Interviewer: A leucine in a target loop sits where this antibody's heavy and light chains meet. The target is a DUF2007 domain-containing protein from Chitinophagaceae: MKTSFSPEIITAVKNELAQLDLSTIEVDGVDMLPSQCYHFGLEPAHVLFNTNCPDTLKEKVESILSKYTQDDESSSQ

The starting Fv, numbered sequentially along each chain, is: VH: QVQLQQSRAELARPGASVKMSCKASGYTFTKYIMQWVKQRPGQALEWIGYIFPFNGEIKNNQKFKDKATLTADKSSSTAYMQLSSLTSDDSAVYYCARTDGEEVYWGQGTTLTVSS VL: DIVLTQSPAILSVTPGDSVSLSCRASQSVEKNLHWYQQRSHESPRLLITYGTTLQSGIPSRFSGNGSGTDFTLNINSVETEDFGMYFCQQLDGTPWTFGGGTKLEIK

Predicted complex (target, then binder):
């Protein structure tokens, strides 16, 4: 998902993503921080997932971003 | 089931140091941060900081930076907090709490009394 | 530091009353706010996470709403076991500060 976020929304997204790093996840038998499995980029705001990122983490990250997109039919997908 | 067993009540003199413990069981100690919270009698909770045993990361409330030192021992699944240069203002109940941002599990608290 | 202001400081009610407790943040914390109950001589008990999510084992008479700077904890039909202290905590930025608390007491 790529979109143009205001500086305030970028801060909010980063803060929610940082909350995920309060615990580890297990990827292929190895414990790591959730932030090690994706990249949150700017300009425009977007997320790139590593190949072996767990689907449950992808869903959480996408759910966080979707809170801050426009609430219409295209954003609810 | 998650349990956090904190060390016994402490009685100390001003200027001394005390090190209290929080022993974790029922989960993998290194997978979650451990935070520490202060509560003086009849007063609000104050956040001291956390330690993440996974990588040793510490976040401190600046107010407690020179007062409280957080450590963790992975082999015993125990978090420690040392309080230095004690004053009567340090008399409080101190809690450890495990959190992942969504769930929070609390220890029973350790009461510290600092009296001259 | 983000300051959380809780009001009222003391709320005296009769069992069966419905009440609302306020927590106001000095800056937006989005939804990164938790509510706790603390009875005398006990550890805090988590009630609500992220402003609105009721925790497992917490009676449905508790609810939370709000985002940004203004948050409310609602207790519908207060029961005798509900008397005690209520605190909010923000997790938007360290230090993860607490509010000053609201004491819910029997009238």
């Amino acid at each position: 998902m790529k979109t143009s976020f205001s500086p305030e929304i970028i801060t909010a997204v980063k803060n929610e993503l940082a909350q995920l790093d309060l615990s580890t996840i297990e990827v292929d038998g190895v414990d790591m921080l959730p932030s090690q499995c994706y990249h949150f980029g700017l300009e425009p705001a977007h997320v790139l997932f590593n190949t072996n990122c767990p689907d449950t983490l992808k869903e959480k990250v996408e759910s966080i971003l979707s809170k801050y997109t426009q609430d219409d039919e295209s954003s609810s997908q | 089931q998650v349990q956090l067993q904190q060390s016994r009540a402490e009685l100390a003199r001003p200027g001394a140091s005390v090190k209290m413990s929080c022993k974790a069981s029922g989960y993998t100690f290194t997978k979650y941060i451990m935070q520490w919270v202060k509560q003086r009698p009849g007063q609000a909770l104050e956040w001291i900081g956390y330690i993440f045993p996974f990588n040793g990361e510490i976040k401190n409330n600046q107010k407690f930076k020179d007062k409280a030192t957080l450590t963790a021992d992975k082999s015993s699944s125990t978090a420690y907090m040392q309080l230095s240069s004690l004053t009567s203002d340090d008399s409080a109940v101190y809690y450890c709490a495990r959190t992942d941002g969504e769930e929070v599990y609390w220890g029973q608290g350790t009461t510290l009394t600092v009296s001259s | 530091d983000i300051v959380l202001t809780q009001s009222p400081a003391i709320l005296s009610v009769t069992p069966g009353d419905s009440v609302s407790l306020s927590c106001r943040a000095s800056q937006s914390v989005e939804k990164n706010l938790h509510w706790y109950q603390q009875r005398s001589h006990e550890s805090p008990r988590l009630l609500i996470t992220y402003g609105t999510t009721l925790q497992s084992g917490i009676p449905s008479r508790f609810s939370g709403n709000g985002s940004g700077t203004d948050f409310t904890l609602n207790i519908n039909s207060v029961e005798t076991e509900d008397f005690g202290m209520y605190f909010c905590q923000q997790l938007d930025g360290t230090p993860w500060t607490f509010g000053g608390g609201t004491k819910l007491e029997i009238k």

What surrounds that leucine?

Designer: Every structure and binding verdict here is a computed prediction, not a measurement. Target Leu22 lies against heavy Ile33, Tyr50 and Phe52 and light Trp96. Nearby, the light chain meets the target's helical residues Ala12, Asn15 and Gln19.

Interviewer: Does the candidate with heavy Phe52→Leu + heavy Phe54→Leu + light Leu91→Val outperform the start?

Designer: No, it is predicted to underperform. Originally, the rings cover target Leu22 to Thr24 and Asp31 to Leu33, while light Leu91's backbone hydrogen-bonds to target Gln19. The candidate cannot be placed reliably, and no single swap takes the blame. The start remains the running best.

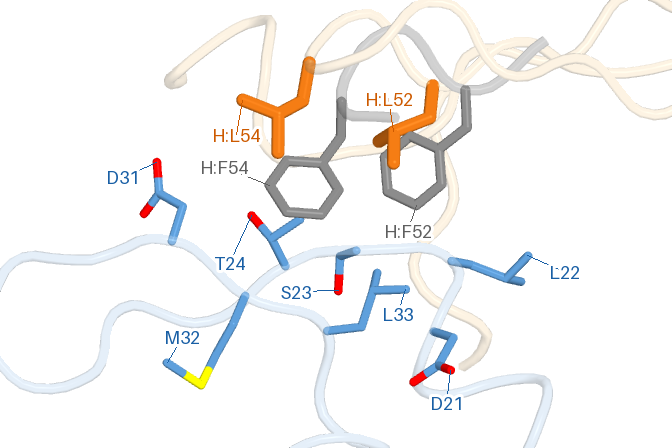
Heavy Phe52→Leu + heavy Phe54→Leu near target Leu22, Thr24 and Leu33, with old side chains gray, new ones orange and target residues blue. In every panel, a dashed line is a polar contact in that particular model; a bond that most other predictions lack is treated as absent in the text.

Interviewer: With heavy Lys31→Leu + heavy Phe52→Asn, would the complex be more or less stable?

Designer: Far less stable, by prediction, with no trustworthy geometry. Leucine cannot keep heavy Lys31's salt bridge to target Asp31, and asparagine lacks the ring's broad nonpolar face. Either loss could matter.

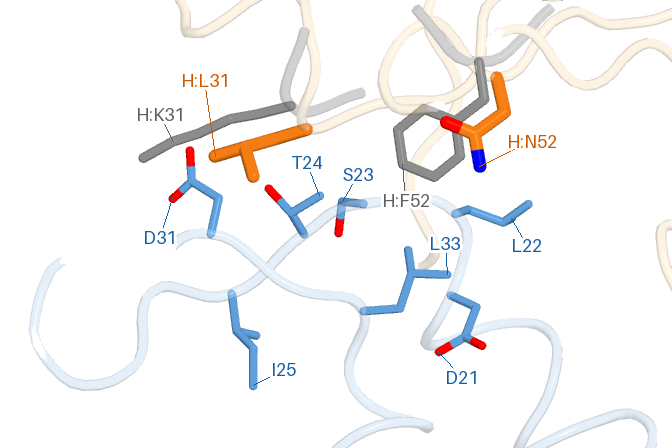
Heavy Lys31→Leu + heavy Phe52→Asn, laid onto the earlier pose, near target Leu22, Thr24 and Asp31.

Interviewer: Is the light Tyr50→Ile candidate predicted to be the better binder?

Designer: No, comparable, so it is not kept. The tyrosine only grazes target Gln19 and isoleucine makes no lasting contact, so there seems little to lose. Meanwhile, light Glu30 leaves target Ala12 and sits near the like-charged target Glu16.

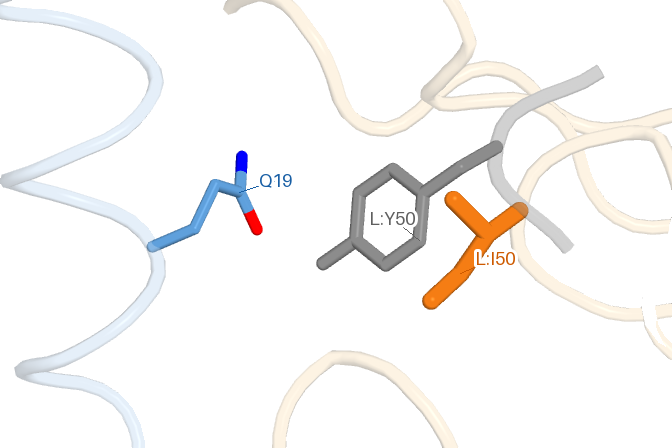
Light Tyr50→Ile beside target Gln19.

Interviewer: Is binding preserved, improved or reduced after heavy Lys31→Tyr + light Glu30→Tyr + light Leu91→Met?

Designer: Greatly reduced, in the model. The charge pairing with target Asp31 goes, and the residues facing target Ala12 and Gln19 change too. The new arrangement is uncertain, and the effects cannot be separated.

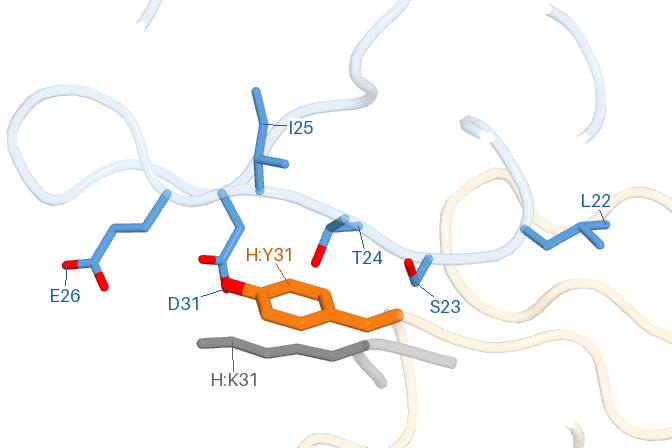
Heavy Lys31→Tyr, overlaid on the earlier pose, near target Thr24, Glu26 and Asp31.

Interviewer: Suppose heavy Asn55→Leu were present. Would this be a poorer binder?

Designer: Yes, predicted poorer, with no dependable placement. The asparagine only brushes target Leu33, so its contacts do not explain the drop.

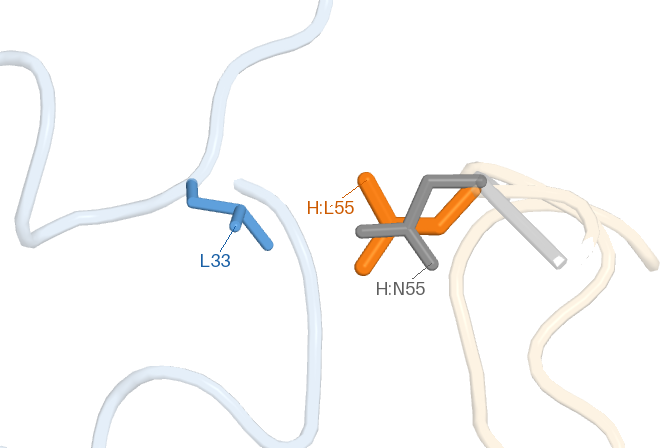
Heavy Asn55→Leu beside target Leu33.

Interviewer: Would heavy Tyr32→Gly + heavy Asp100→Ser outperform the running best?

Designer: No, it is expected to underperform. Heavy Tyr32 rests against target Ser23, and heavy Asp100 skims target Gln19, Leu22 and Ser23. Glycine removes the ring and may loosen its loop, but the new contacts are unresolved and neither swap is isolated.

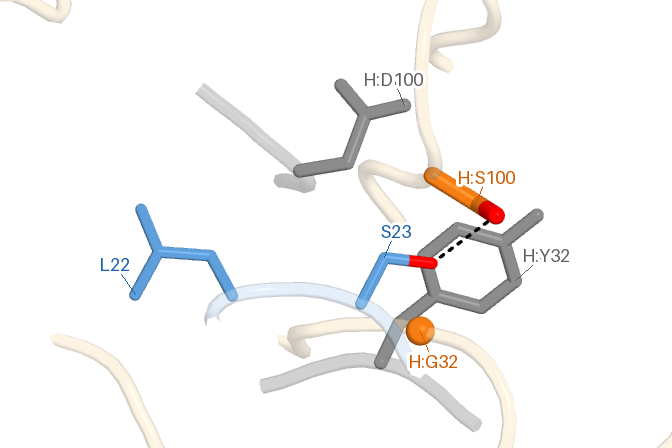
Heavy Tyr32→Gly + heavy Asp100→Ser near target Leu22 and Ser23.

Interviewer: If heavy Phe54→Gly + light Asp92→Thr went in, would stability rise or fall?

Designer: Computed stability falls sharply, leaving no clear binding mode. Glycine cannot cover target Thr24, Asp31, Met32 and Leu33 as the ring does, and threonine may disturb light Asp92's hydrogen bonding to target Asn15.

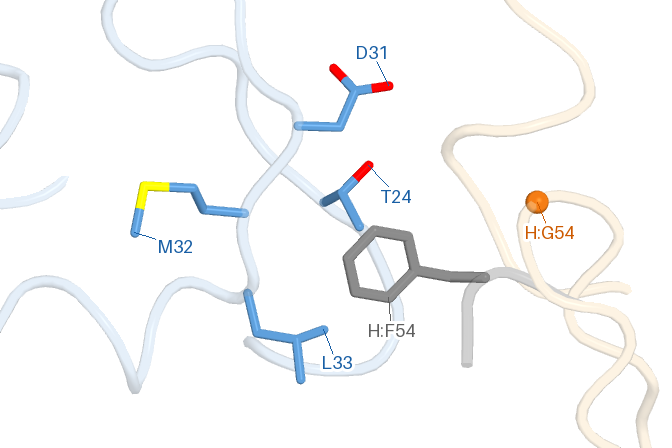
Heavy Phe54→Gly near target Thr24, Asp31, Met32 and Leu33.

Interviewer: Does heavy Asp100→Thr give a better predicted binder?

Designer: No, a worse one, whose position is uncertain. The aspartate's faint contacts with target Gln19, Leu22 and Ser23 offer no clear reason.

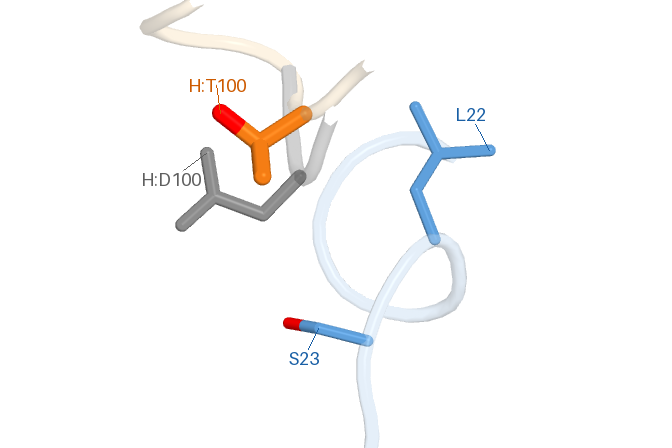
Heavy Asp100→Thr near target Leu22 and Ser23.

Interviewer: Does heavy Phe52→Leu alone preserve, improve or reduce binding?

Designer: It greatly reduces predicted binding, and no reliable fit emerges. Leucine is still hydrophobic, so the ring's size and flat shape probably matter against target Leu22, Ser23, Thr24 and Leu33. The earlier triple containing this swap suffers less, suggesting that effects do not simply add.

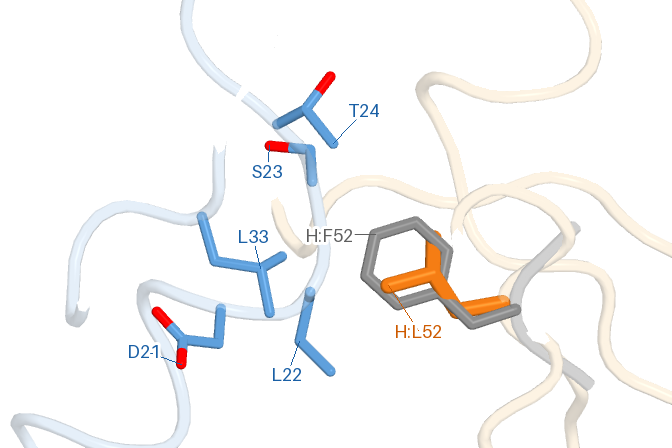
Heavy Phe52→Leu near target Leu22, Ser23, Thr24 and Leu33.

Interviewer: Suppose the binder carried heavy Lys31→Gln + heavy Asn55→Val. Would it be poorer?

Designer: Yes, far poorer in the prediction. Glutamine is polar but lacks the charge for target Asp31, and valine replaces the asparagine beside target Leu33. With the structure unsettled, either could be responsible.

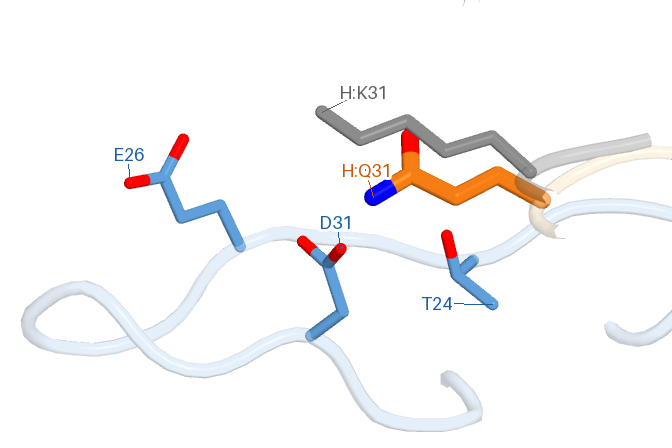
Heavy Lys31→Gln, laid onto the earlier pose, near target Thr24, Glu26 and Asp31.

Interviewer: Is it fair to say heavy Val104→Thr + light Glu30→Phe outperforms the running best?

Designer: No, modelled performance is on par. Heavy position 104 stays out of regular contact. The new ring reaches target Thr11 as well as Ala12, but heavy Tyr50 loses target Leu22, perhaps offsetting that gain.

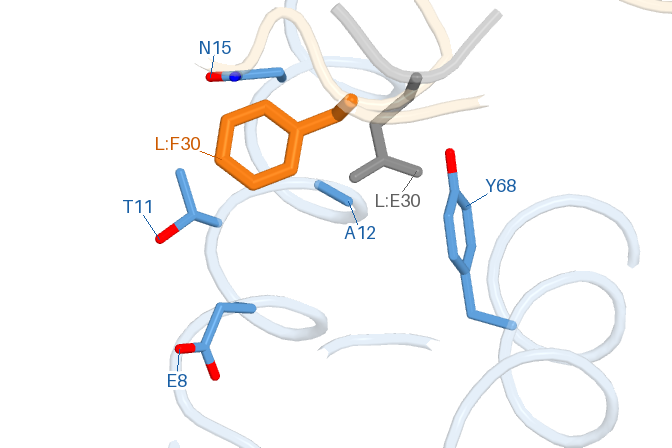
Light Glu30→Phe near target Thr11, Ala12 and Tyr68.

Interviewer: Would light Trp96→Asn make the complex more or less stable?

Designer: About equally stable, as computed, so the start is still the running best. Tryptophan leans on target Leu22, whereas asparagine has no consistent partner. Apparently not every ring around that leucine is essential.

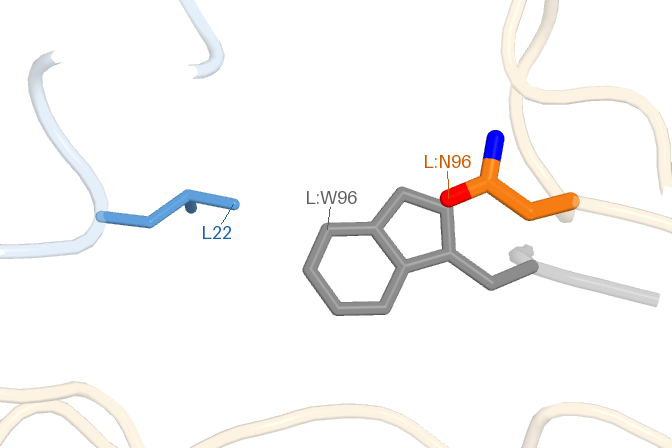
Light Trp96→Asn beside target Leu22.

Interviewer: Is heavy Asp100→Ser + heavy Gly101→Glu + heavy Glu102→Asp predicted to bind better?

Designer: Yes, predicted better, and it becomes the running best. Where glycine only skirts target Gln19 and Leu22, heavy Glu101 lies against target Gln19 and Leu20 and forms a salt bridge with target Lys60. Heavy Ser100 remains marginal, heavy Asp102 makes no lasting contact, and heavy Tyr50 loses target Leu22. The glutamate's reach and charge are a plausible explanation, but the gain belongs to the trio.

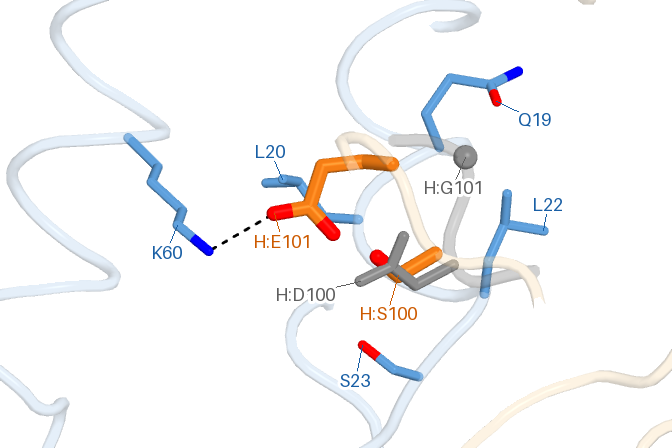
Heavy Asp100→Ser + heavy Gly101→Glu near target Gln19, Leu20 and Lys60.

Interviewer: On that new background, is binding preserved, improved or reduced by light Leu91→Arg?

Designer: Improved, the model predicts, and the swap carries forward. The backbone hydrogen bond to target Gln19 stays, and arginine's long, polar side chain adds a bond that leucine cannot offer. Light Asn32 also settles against that glutamine, and heavy Tyr50 regains target Leu22, suggesting a snugger fit.

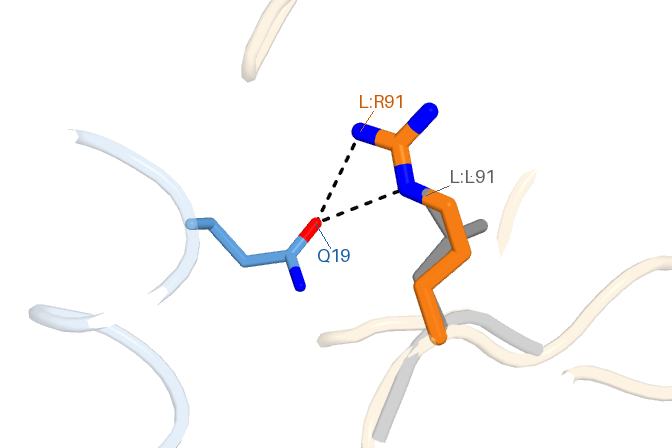
Light Leu91→Arg beside target Gln19.

Interviewer: Suppose heavy Phe52→Arg + light Lys31→Asn were added. Would the binder be poorer?

Designer: Yes, predicted poorer, so both are dropped. Arginine hydrogen-bonds to target Asp21's backbone and keeps target Leu33, but gives up the ring's hold on target Leu22 to Thr24. Light Lys31 rests on target Lys67, while asparagine only grazes it and target Glu16. Light Glu30 gains target Tyr68, and heavy Lys31 loses a salt bridge that the running best makes with target Glu26. The lost packing may outweigh the gains.

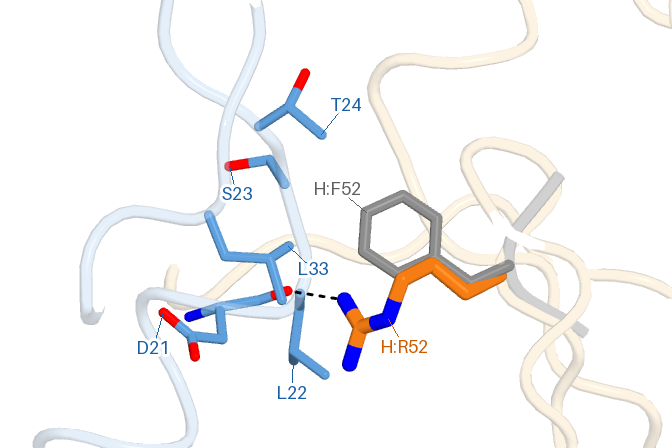
Heavy Phe52→Arg near target Asp21, Leu22 and Leu33.

Interviewer: Does heavy Tyr32→Asp outperform the running best?

Designer: No, it underperforms by a wide predicted margin, with no credible placement. It removes the ring from target Ser23 and brings negative charge toward an already acidic stretch of the target, either of which could hurt.

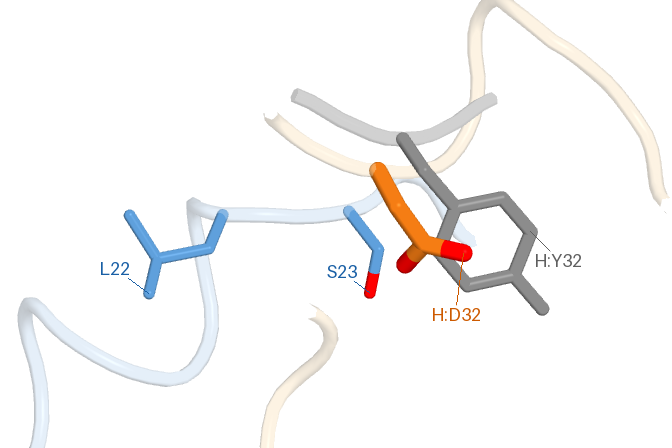
Heavy Tyr32→Asp, overlaid on the earlier pose, near target Leu22 and Ser23.

Interviewer: With light Glu30→Gly + light Asp92→Gly, would the complex be more or less stable?

Designer: More stable, by prediction, making this the running best. Light Gly30 merely brushes target Ala12 and Tyr68, and light Gly92 binds target Asn15 through its backbone in place of aspartate's side-chain contacts. Light Ser28 gains a hydrogen bond to target Glu8, and light Lys31 a backbone one to target Tyr68, although heavy Lys31's bridge to target Glu26 goes. Shedding bulk and negative charge may let these loops settle against an acidic helix.

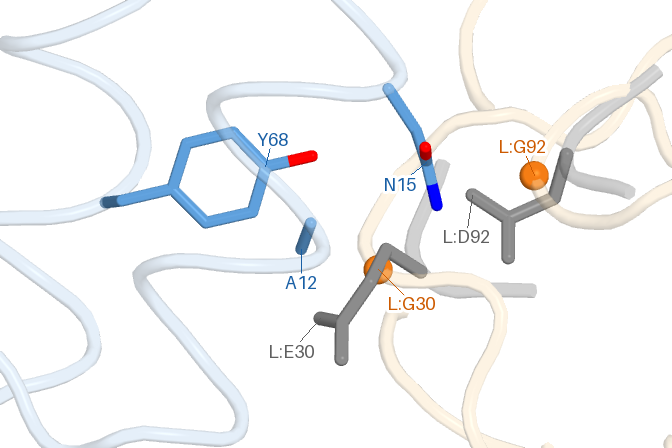
Light Glu30→Gly + light Asp92→Gly near target Ala12, Asn15 and Tyr68.

Interviewer: Is the heavy Phe54→Leu candidate predicted to be the better binder?

Designer: No, predicted worse, and it is not kept. The ring spans target Thr24, Asp31, Met32 and Leu33, while leucine scarcely reaches the threonine and seems too small for this patch. Light Ser28 also loses its bond to target Glu8.

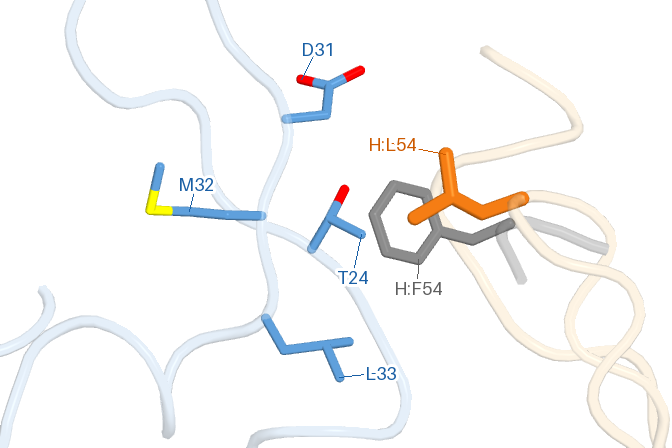
Heavy Phe54→Leu near target Thr24, Asp31, Met32 and Leu33.

Interviewer: Which design comes out best overall?

Designer: The one with heavy Asp100→Ser + heavy Gly101→Glu + heavy Glu102→Asp + light Glu30→Gly + light Leu91→Arg + light Asp92→Gly. It is predicted to bind far better than the start, with a confidently modelled interface. Its sequence is: VH: QVQLQQSRAELARPGASVKMSCKASGYTFTKYIMQWVKQRPGQALEWIGYIFPFNGEIKNNQKFKDKATLTADKSSSTAYMQLSSLTSDDSAVYYCARTSEDEVYWGQGTTLTVSS VL: DIVLTQSPAILSVTPGDSVSLSCRASQSVGKNLHWYQQRSHESPRLLITYGTTLQSGIPSRFSGNGSGTDFTLNINSVETEDFGMYFCQQRGGTPWTFGGGTKLEIK

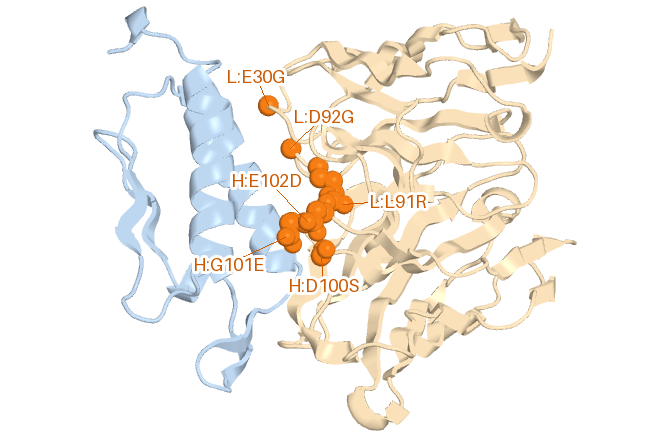
The final complex, with the target pale blue, the binder pale orange and side chains that differ from the start as orange spheres.

Interviewer: So what does this target want from a binder?

Designer: Around target Leu22 and Leu33, the predictions favor aromatic rings: heavy Phe52 and Phe54, where even leucine falls short, and heavy Tyr32 against target Ser23. Heavy Lys31 and Ile33 pair backbone to backbone with target Thr24 and Leu22. The lysine's charge facing target Asp31 looks worth keeping, though it is only ever replaced alongside other swaps.

Along the helices, they favor light Arg91 hydrogen-bonding to target Gln19. As parts of combined swaps, they also favor heavy Glu101 reaching target Lys60, and glycines over acids at light positions 30 and 92. In that setting, light Lys31 meets target Lys67, Tyr68 and Asp71. Light Tyr50 and Trp96 appear more forgiving, at least in the starting design.

The predictions argue against shrinking those heavy-chain rings, putting aliphatic side chains at heavy position 55 or threonine at heavy position 100, and assuming that a residue with little contact is free to change.